Substitutions in a minibinder against a pineapple Bet v I/major latex protein

The target is a Bet v I/Major latex protein domain-containing protein from pineapple, Ananas comosus, and the sequence used may be one domain of it. The site runs along a helix near its C-terminus and takes in nearby loops and part of a strand.

Target sequence: MVAGCVSDEAKFAVGLDRLWKVFRDDHVHLPKMVPDHVASAEIVEGDGGPGTVKKIAFTPAAKIVTYVKRRLVMLDESNHVFKYEVLEGGVSEKIKSQTFEFKFESTGDETCVVELKVEYDTVDDEPLGAEEEKKLIQGPFMLFRGVEQYLLANPGA

Starting binder, 79 residues: QTILDLRDDPRYGLDPEDKFMFYMMYSTFRSAMALAAQADGAAAAEEAEAAREQFLEDFSNYFGEDSELTRDLRRILYQ

Backbone model:
């Protein structure tokens, strides 16, 4: 079992509050905002605060695992930070455990930056390669890009 | 109708996760292009170019800037 950590950031052409509200309550928003990416999203345990478990089902591609279950382990409304732990799905067969921590920072009225930090443990003693680590970052950010596009197309949202 | 043909071309050997990521990037690009098509005049052209640039950037970050697949996408976007 090998511990690893990868982080990166991405800039978005939408204001902090708009992007934060979507992802804080992604079970409400994602199926409507990004139907090409998310088929359904629901709370399966809890009421939205820390400890809440959500199941996010992705729009099917042929023959792949199409959902993730995750537990919200930290929510900081003041600093716009949340962290979740993956319970099922969405992970490679090489990863035993992983957490995702997102921090949103304003860079202007219509812009923000999101920092993502992924921590993980592998199943065996073989570490992830550099390209496999990058994919842990890139997946979540592509979901953010879909939401960004929706928000740009729907300024009143 | 050639961008999605790249995804399924066995030459590139994409696994299911790569094909899903391809589709997510492509879907976002199509939405941006549809929005650009609703804009007037010079704004439409500017927004379409921004959509192409963002798609290529995301694609290059995932598939590699110098990969054959990324080069083929760039060729299609700017031919």
């Amino acid at each position: 079992m090998v511990a690893g950590c990868v982080s990166d950031e991405a800039k978005f052409a939408v204001g902090l509050d708009r992007l934060w509200k979507v992802f804080r309550d992604d079970h409400v928003h994602l199926p409507k905002m990004v139907p090409d990416h998310v088929a359904s999203a629901e709370i399966v345990e809890g009421d939205g605060g820390p400890g809440t478990v959500k199941k996010i089902a992705f729009t099917p591609a042929a023959k792949i695992v199409t959902y993730v279950k995750r537990r919200l382990v930290m929510l900081d409304e003041s600093n716009h930070v949340f962290k979740y732990e993956v319970l099922e799905g969405g992970v490679s067969e090489k990863i035993k455990s992983q957490t995702f921590e997102f921090k949103f920072e304003s860079t202007g009225d219509e812009t923000c930056v999101v920092e993502l930090k992924v921590e993980y443990d592998t199943v065996d003693d073989e570490p992830l390669g550099a390209e496999e680590e990058k994919k842990l970052i890139q997946g979540p950010f592509m979901l953010f890009r879909g939401v960004e596009q929706y928000l740009l197309a729907n300024p009143g949202a | 109708q050639t961008i999605l043909d790249l995804r399924d071309d066995p030459r590139y050997g994409l696994d299911p996760e790569d094909k899903f990521m391809f589709y997510m990037m492509y879907s976002t690009f199509r939405s941006a292009m549809a929005l650009a098509a609703q804009a007037d005049g010079a704004a439409a052209a500017e927004e379409a170019e921004a959509a192409r640039e963002q798609f290529l950037e995301d694609f290059s970050n995932y598939f590699g800037e110098d990969s054959e697949l990324t080069r083929d996408l760039r060729r299609i976007l700017y031919q």

Every structure and outcome here is computed, and none comes from a binding experiment.

In the starting model, the binder's second helix supplies most of the interface. Its Pro16 and Phe20 rest on target Ile64 and Phe58, respectively, and its Tyr23 and Ser27 meet target Asp36. Binder Met21, Met24 and Met25 gather around target Met142, with binder Thr28 and Leu35 farther along the target helix. The binder's third helix adds Asp58, Asn61 and Tyr62. Each step makes a substitution in the current lead, meaning the best design so far, and is judged against it.

The first step, F20S, is predicted to be neutral. Binder Phe20 lies against target Phe58, whereas serine only grazes target Ala62, and the backbone hydrogen bond between binder Met24 and target His37 disappears. The contacts don't explain why these losses cost so little. Neutral substitutions are not kept, so the starting design remains the current lead.

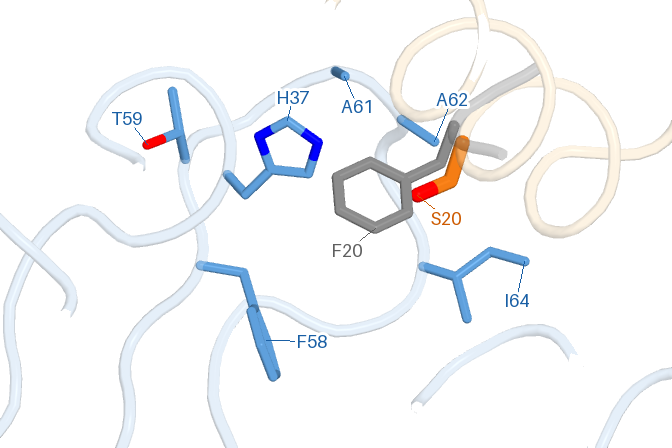
F20S, with the old side chain in gray, the new one in orange, and target residues including His37, Phe58 and Ala62 in blue. Only one of the repeated predictions is pictured each time, with dashes for its possible hydrogen bonds; the discussion ignores those that don't recur across predictions.

Next, P16F is disfavored by the calculation. The proline sits against target Ile64, and with phenylalanine there the binder has no reliable placement. An aromatic ring is chemically a reasonable partner for isoleucine, but matching hydrophobic character is apparently not enough here.

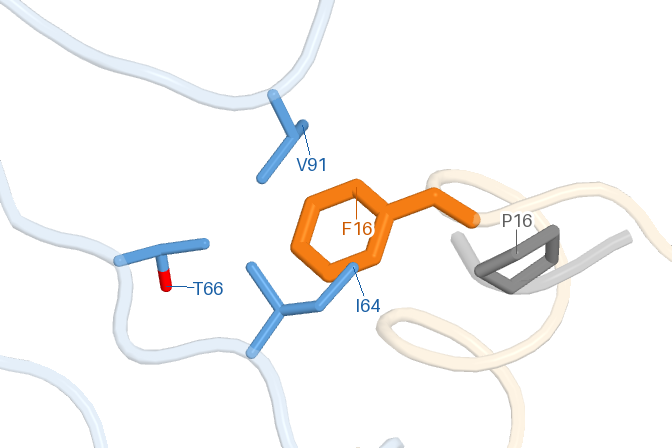
P16F beside target Ile64, Thr66 and Val91.

M21R comes out about level in the prediction. The methionine lies across target Gln138, Gly139 and Met142, while the arginine finds no lasting partner and the binder docks differently. A charged group may suit that largely nonpolar patch poorly, and a similar outcome can evidently conceal a different binding arrangement.

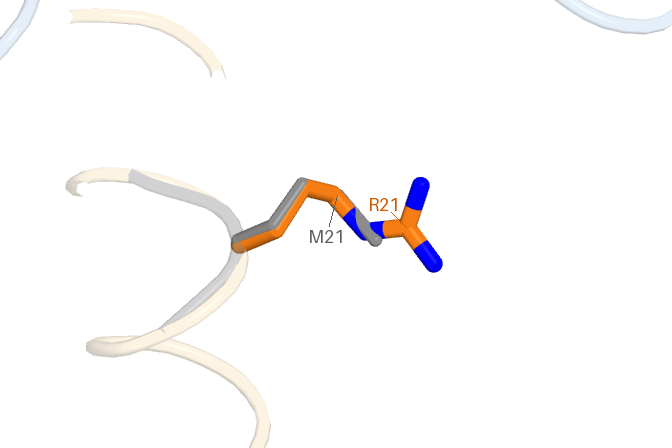
M21R, with the old binder laid onto the new pose and no target residue near enough to draw.

With P16W, the design is expected to be a weaker binder. As with phenylalanine, the proline's contact with target Ile64 gives way to an uncertain complex. In this background, the compact proline may fit the start of the binder helix better than either large ring.

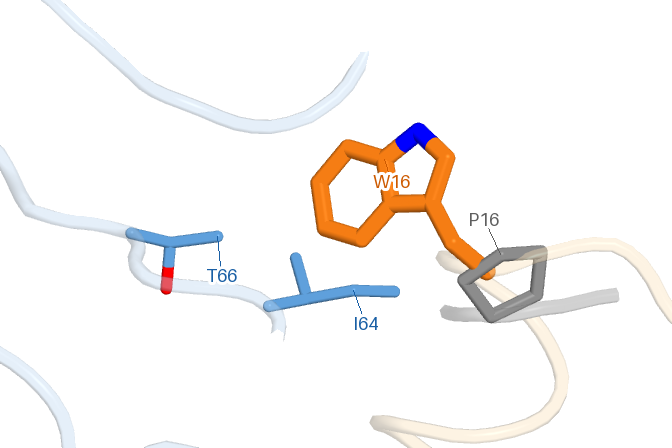
P16W with target Ile64 and Thr66.

A32Y is expected to hurt. Binder Ala32 just brushes target Gln149, and the tyrosine variant cannot be placed with confidence. A lightly touching alanine can look like an opening for a larger residue, but there may be little room beyond its methyl group.

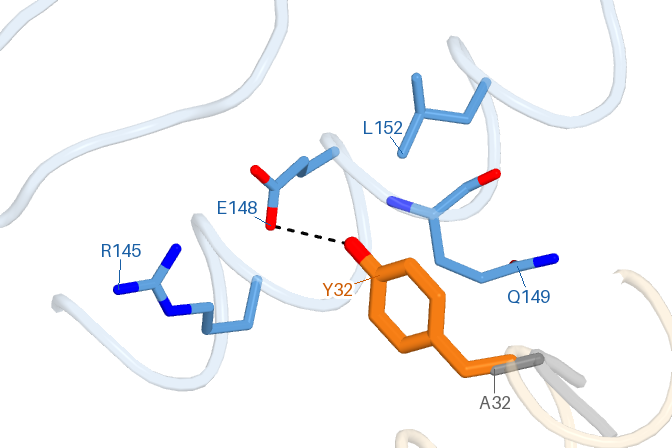
A32Y among target Arg145, Glu148, Gln149 and Leu152.

On the binder's third helix, Y62S comes out behind in the prediction. The tyrosine leans on target Lys135 and Gln138, and serine leaves the docking unresolved. Both target residues have methylene groups behind their polar tips, which a broad ring can cover and a short serine probably cannot.

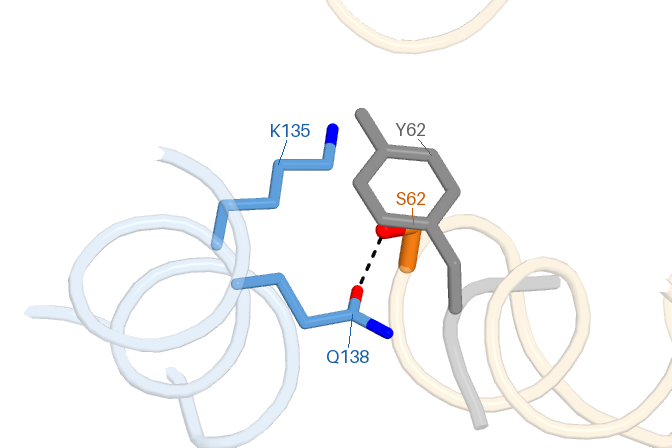
Y62S next to target Lys135 and Gln138.

F20Y is predicted to be deleterious. Phenylalanine contacts target Phe58, but adding a hydroxyl leaves no dependable model of the complex. Since serine is tolerated here, the likely trouble is a polar group at the far end of a rigid ring, more than polarity as such.

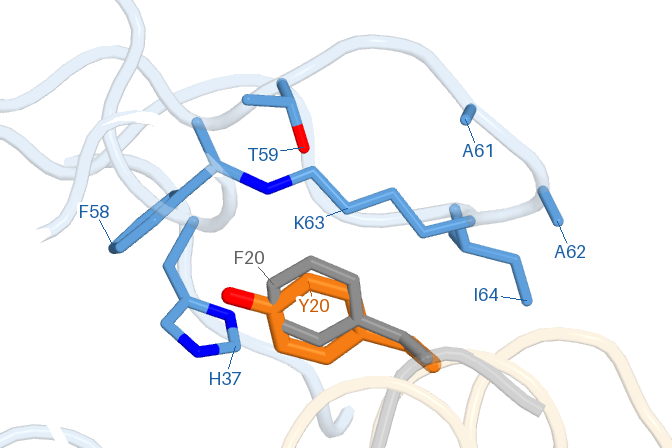
F20Y with target His37, Phe58 and nearby residues including Ala61 and Ala62.

The calculation strongly disfavors L35E. Binder Leu35 nestles against target Leu152 and Ala153, and the glutamate variant has no convincing bound position. Pressing a carboxylate onto these nonpolar side chains would strip away its water with no compensating partner, a plausible reason for so large a loss.

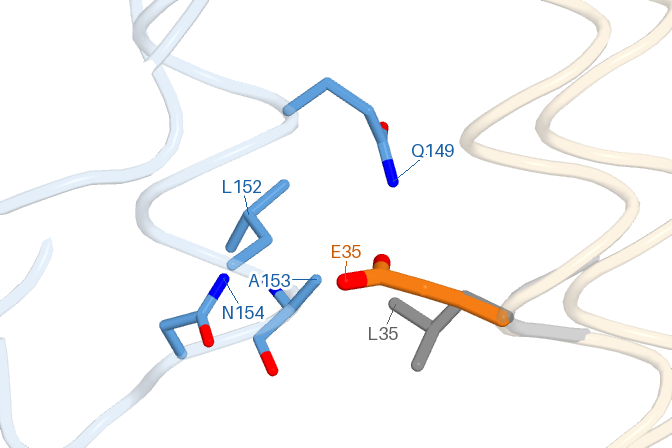
L35E laid onto the earlier design's pose, with target Gln149, Leu152, Ala153 and Asn154.

D18I is expected to make little difference. Binder Asp18 forms a salt bridge with target Lys135, while isoleucine holds no consistent contact and the binder takes another pose. Because the whole arrangement changes, this says little about what the salt bridge is worth in the original one.

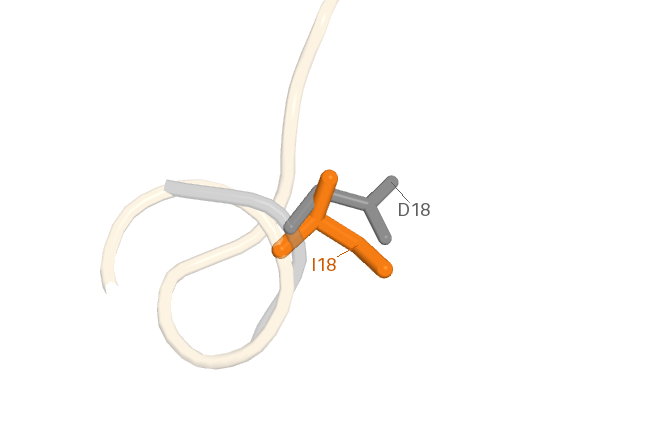
D18I, with the old binder superimposed on the new pose and no target residue within drawing range.

Y23D comes out far ahead in the prediction and becomes the current lead. Tyrosine lies against target Asp36, whereas aspartate only skims target His37. Elsewhere, binder Phe20 gains contact with target His37, binder Ser31 with target Gln149, and binder Asn61 packs against target Gln138. In exchange, binder Met21 leaves target Gln138, and binder Met24 loses its contact with target Leu143 and its backbone hydrogen bond to target His37. The aspartate touches so little that the benefit may come from removing the ring and letting the helix settle differently.

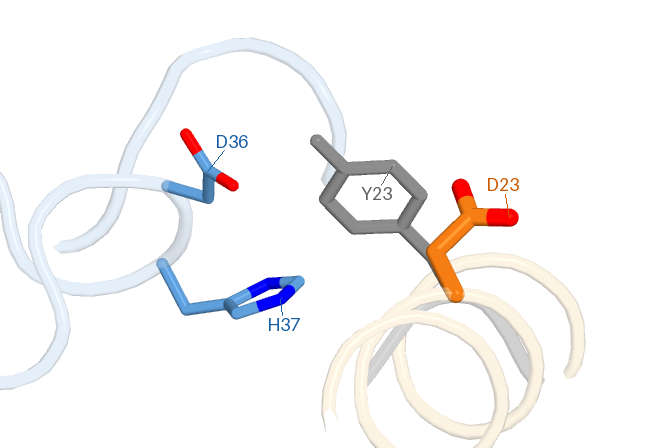
Y23D alongside target Asp36 and His37.

On the design that now carries Asp23, K19Q is predicted to be neutral. Neither lysine nor glutamine engages the target in a sustained way, so the charge here seems to matter little to the interface.

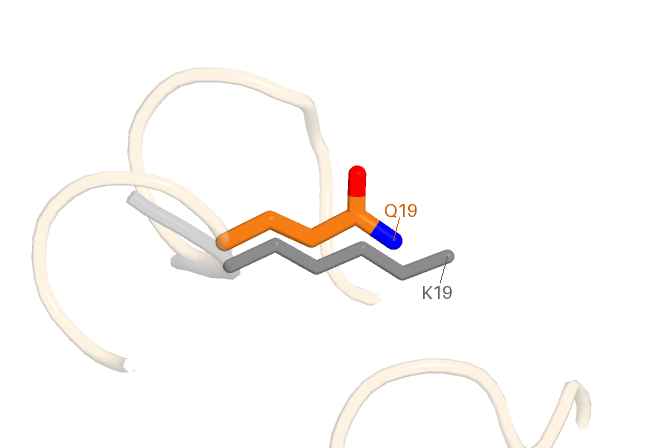
K19Q, with no target residue close enough to show.

F20Y, tried again in this background, is expected to give a much weaker binder. Phenylalanine now touches target His37, Phe58 and Ala61. Tyrosine keeps target Ala61 and adds Ala62 but loses both aromatic partners, although binder Met21 regains target Gln138. The hydroxyl may push the ring out of its niche, which would also fit the earlier tyrosine result.

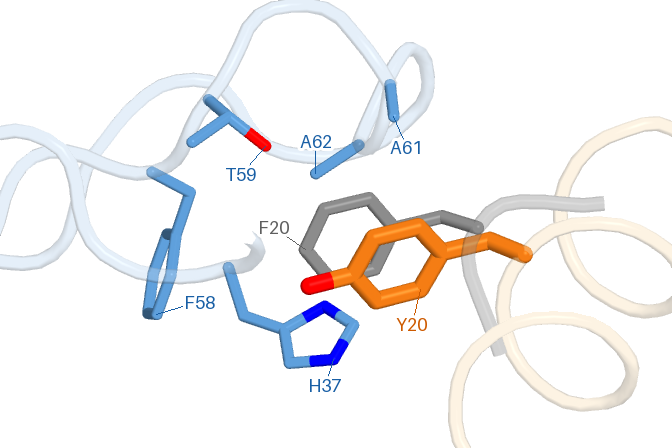
F20Y near target His37, Phe58, Thr59, Ala61 and Ala62.

The calculation neither favors nor disfavors P16Y. Tyrosine keeps the contact with target Ile64 and extends to target Thr66 and Val91, while binder Ser31 lets go of target Gln149. A large ring can therefore fit here. Both the ring and the background differ from the earlier steps at this position, so either could account for the tolerance. Proline stays.

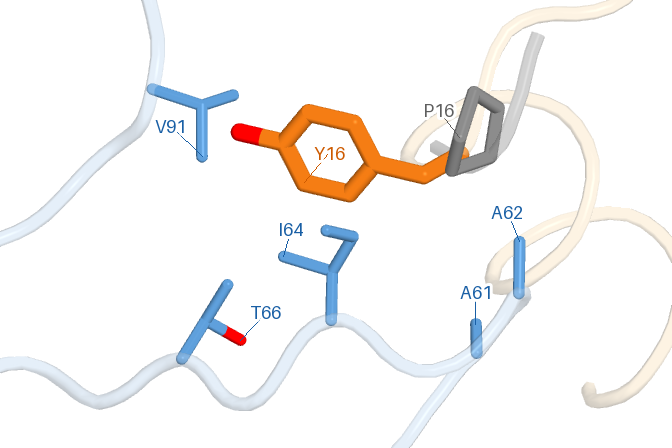
P16Y with target Ala61, Ala62, Ile64, Thr66 and Val91.

S31H is predicted to be highly deleterious. The small serine fits against target Gln149, and with histidine the model cannot settle on a complex. A rigid ring so near the backbone may be hard to accommodate between the helices.

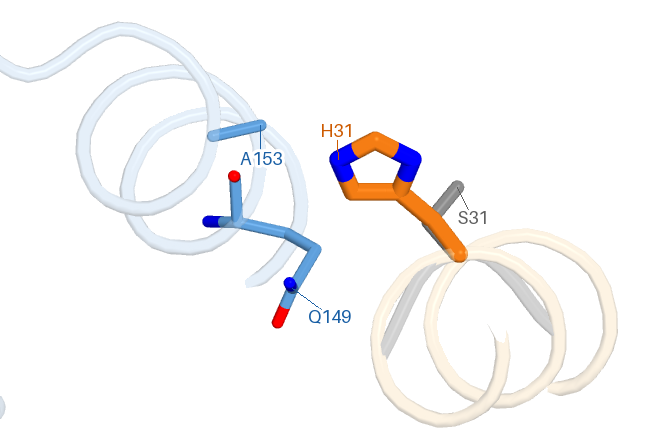
S31H laid onto the earlier design's pose, beside target Gln149 and Ala153.

At the same position, S31R comes out roughly even and is not kept. Arginine trades the contact with target Gln149 for a hydrogen bond to the backbone of target Gly146, and binder Asp58 gains a salt bridge with target Arg145. Size alone thus cannot explain the histidine result, and arginine's flexibility probably lets it bend clear.

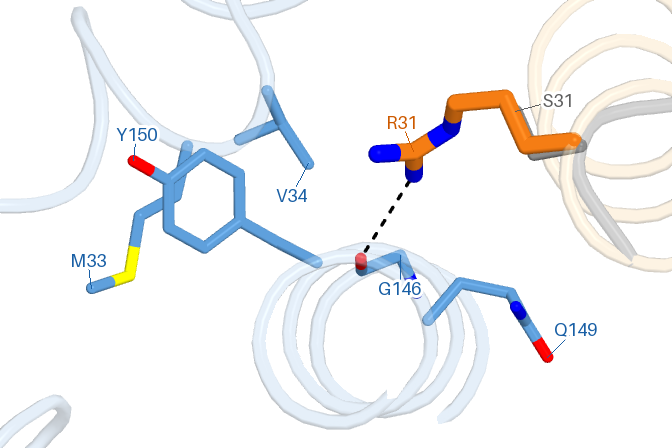
S31R among target Met33, Val34, Gly146, Gln149 and Tyr150.

D58I is expected to hurt badly. Binder Asp58 touches target Met142, which might suggest a hydrophobic replacement, yet isoleucine leaves the binder's position in doubt. Its branched shape may fit poorly, or the negative charge may be useful near target Arg145.

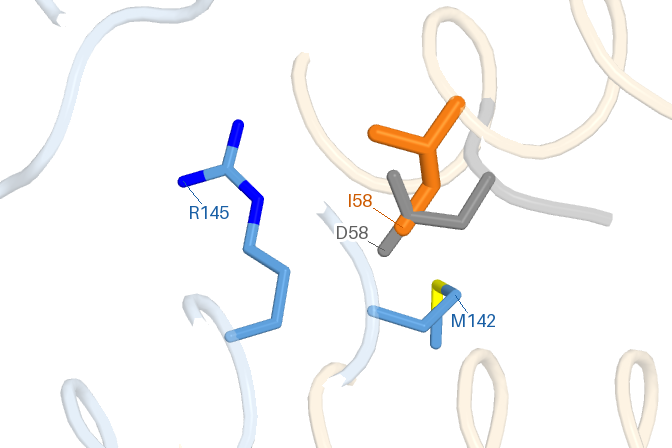
D58I next to target Met142 and Arg145.

T28V is favored by the calculation and joins Y23D in the current lead. Threonine contacts target Arg145, and valine reaches target Met142 as well. Binder Met24 recovers target Leu143, while target Gln138 gains a hydrogen bond from binder Asp58 and packing from binder Tyr62. Swapping a hydroxyl for a methyl preserves the shape and probably extends the nonpolar cluster around target Met142 without crowding it.

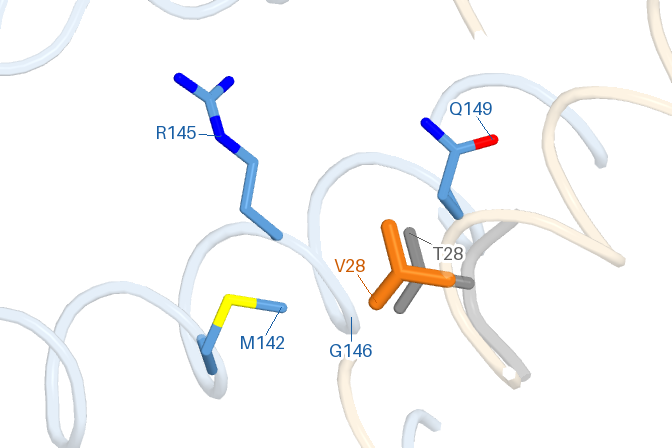
T28V with target Met142, Arg145, Gly146 and Gln149.

D23R falls behind in the prediction. Where aspartate hardly meets target His37, arginine hydrogen bonds to target Thr59 and the backbone of target Pro60. However, binder Ser27 loses target His37, and binder Asp58 loses its hydrogen bond to target Gln138. Like the original tyrosine, arginine may make its own contacts at the expense of the wider fit.

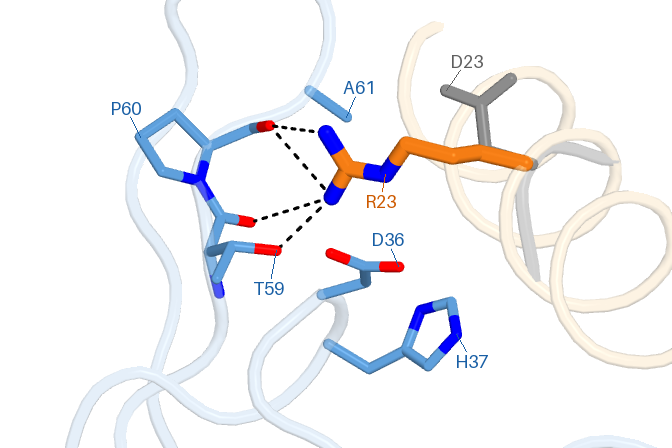
D23R near target Asp36, His37, Thr59, Pro60 and Ala61.

E17Q is expected neither to help nor to hurt. The glutamate has no persistent target partner, and glutamine picks up target Val91. That contact is presumably too peripheral to matter, and the substitution is not carried forward.

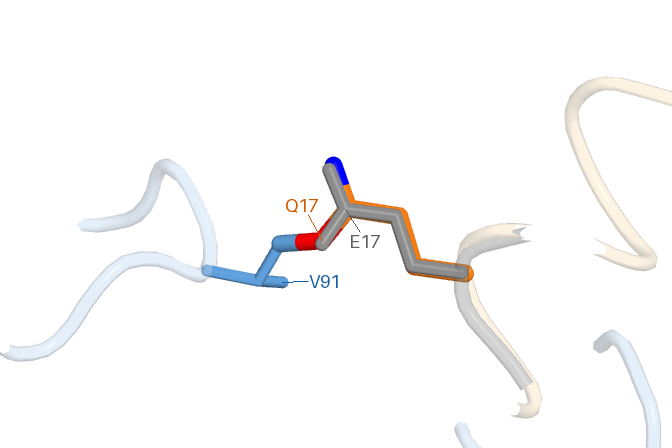
E17Q beside target Val91.

The best design overall is the starting binder with Y23D and T28V. It is expected to be a much stronger binder than the start, and its interface is modelled with confidence.

Final sequence: QTILDLRDDPRYGLDPEDKFMFDMMYSVFRSAMALAAQADGAAAAEEAEAAREQFLEDFSNYFGEDSELTRDLRRILYQ

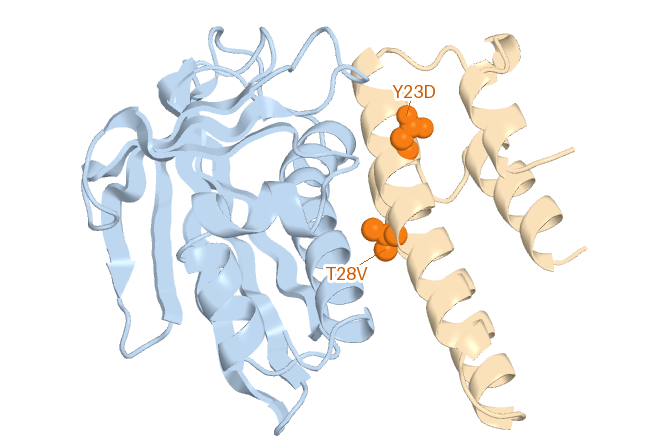
The final complex, with the target in pale blue, the binder in pale orange, and the side chains from Y23D and T28V as orange spheres.

Against this target, the predictions favor a nonpolar helical face. Binder Met21, Met24, Met25 and Val28 surround target Met142, and binder Leu35 covers target Leu152 and Ala153. On the loop side, binder Phe20 sits among target His37, Phe58 and Ala61, though serine is tolerated there in the starting design. At binder position 23, a short aspartate is preferred to tyrosine or arginine. Around this core, the favored design uses its Tyr62 ring to cover target Lys135 and Gln138, its Asp58 to hydrogen bond with that glutamine, and its Asp18 to pair with that lysine.

The predictions argue against glutamate at binder position 35, tyrosine at 20 or 32, histidine at 31, isoleucine at 58 and serine at 62, and aromatic rings at 16 bring no gain. Binder positions 17 and 19 accept glutamine. Longer side chains that reach for new hydrogen bonds earn no advantage here, and the calculation favors compact ones at binder positions 23 and 28 that appear to let the whole face sit well on the target.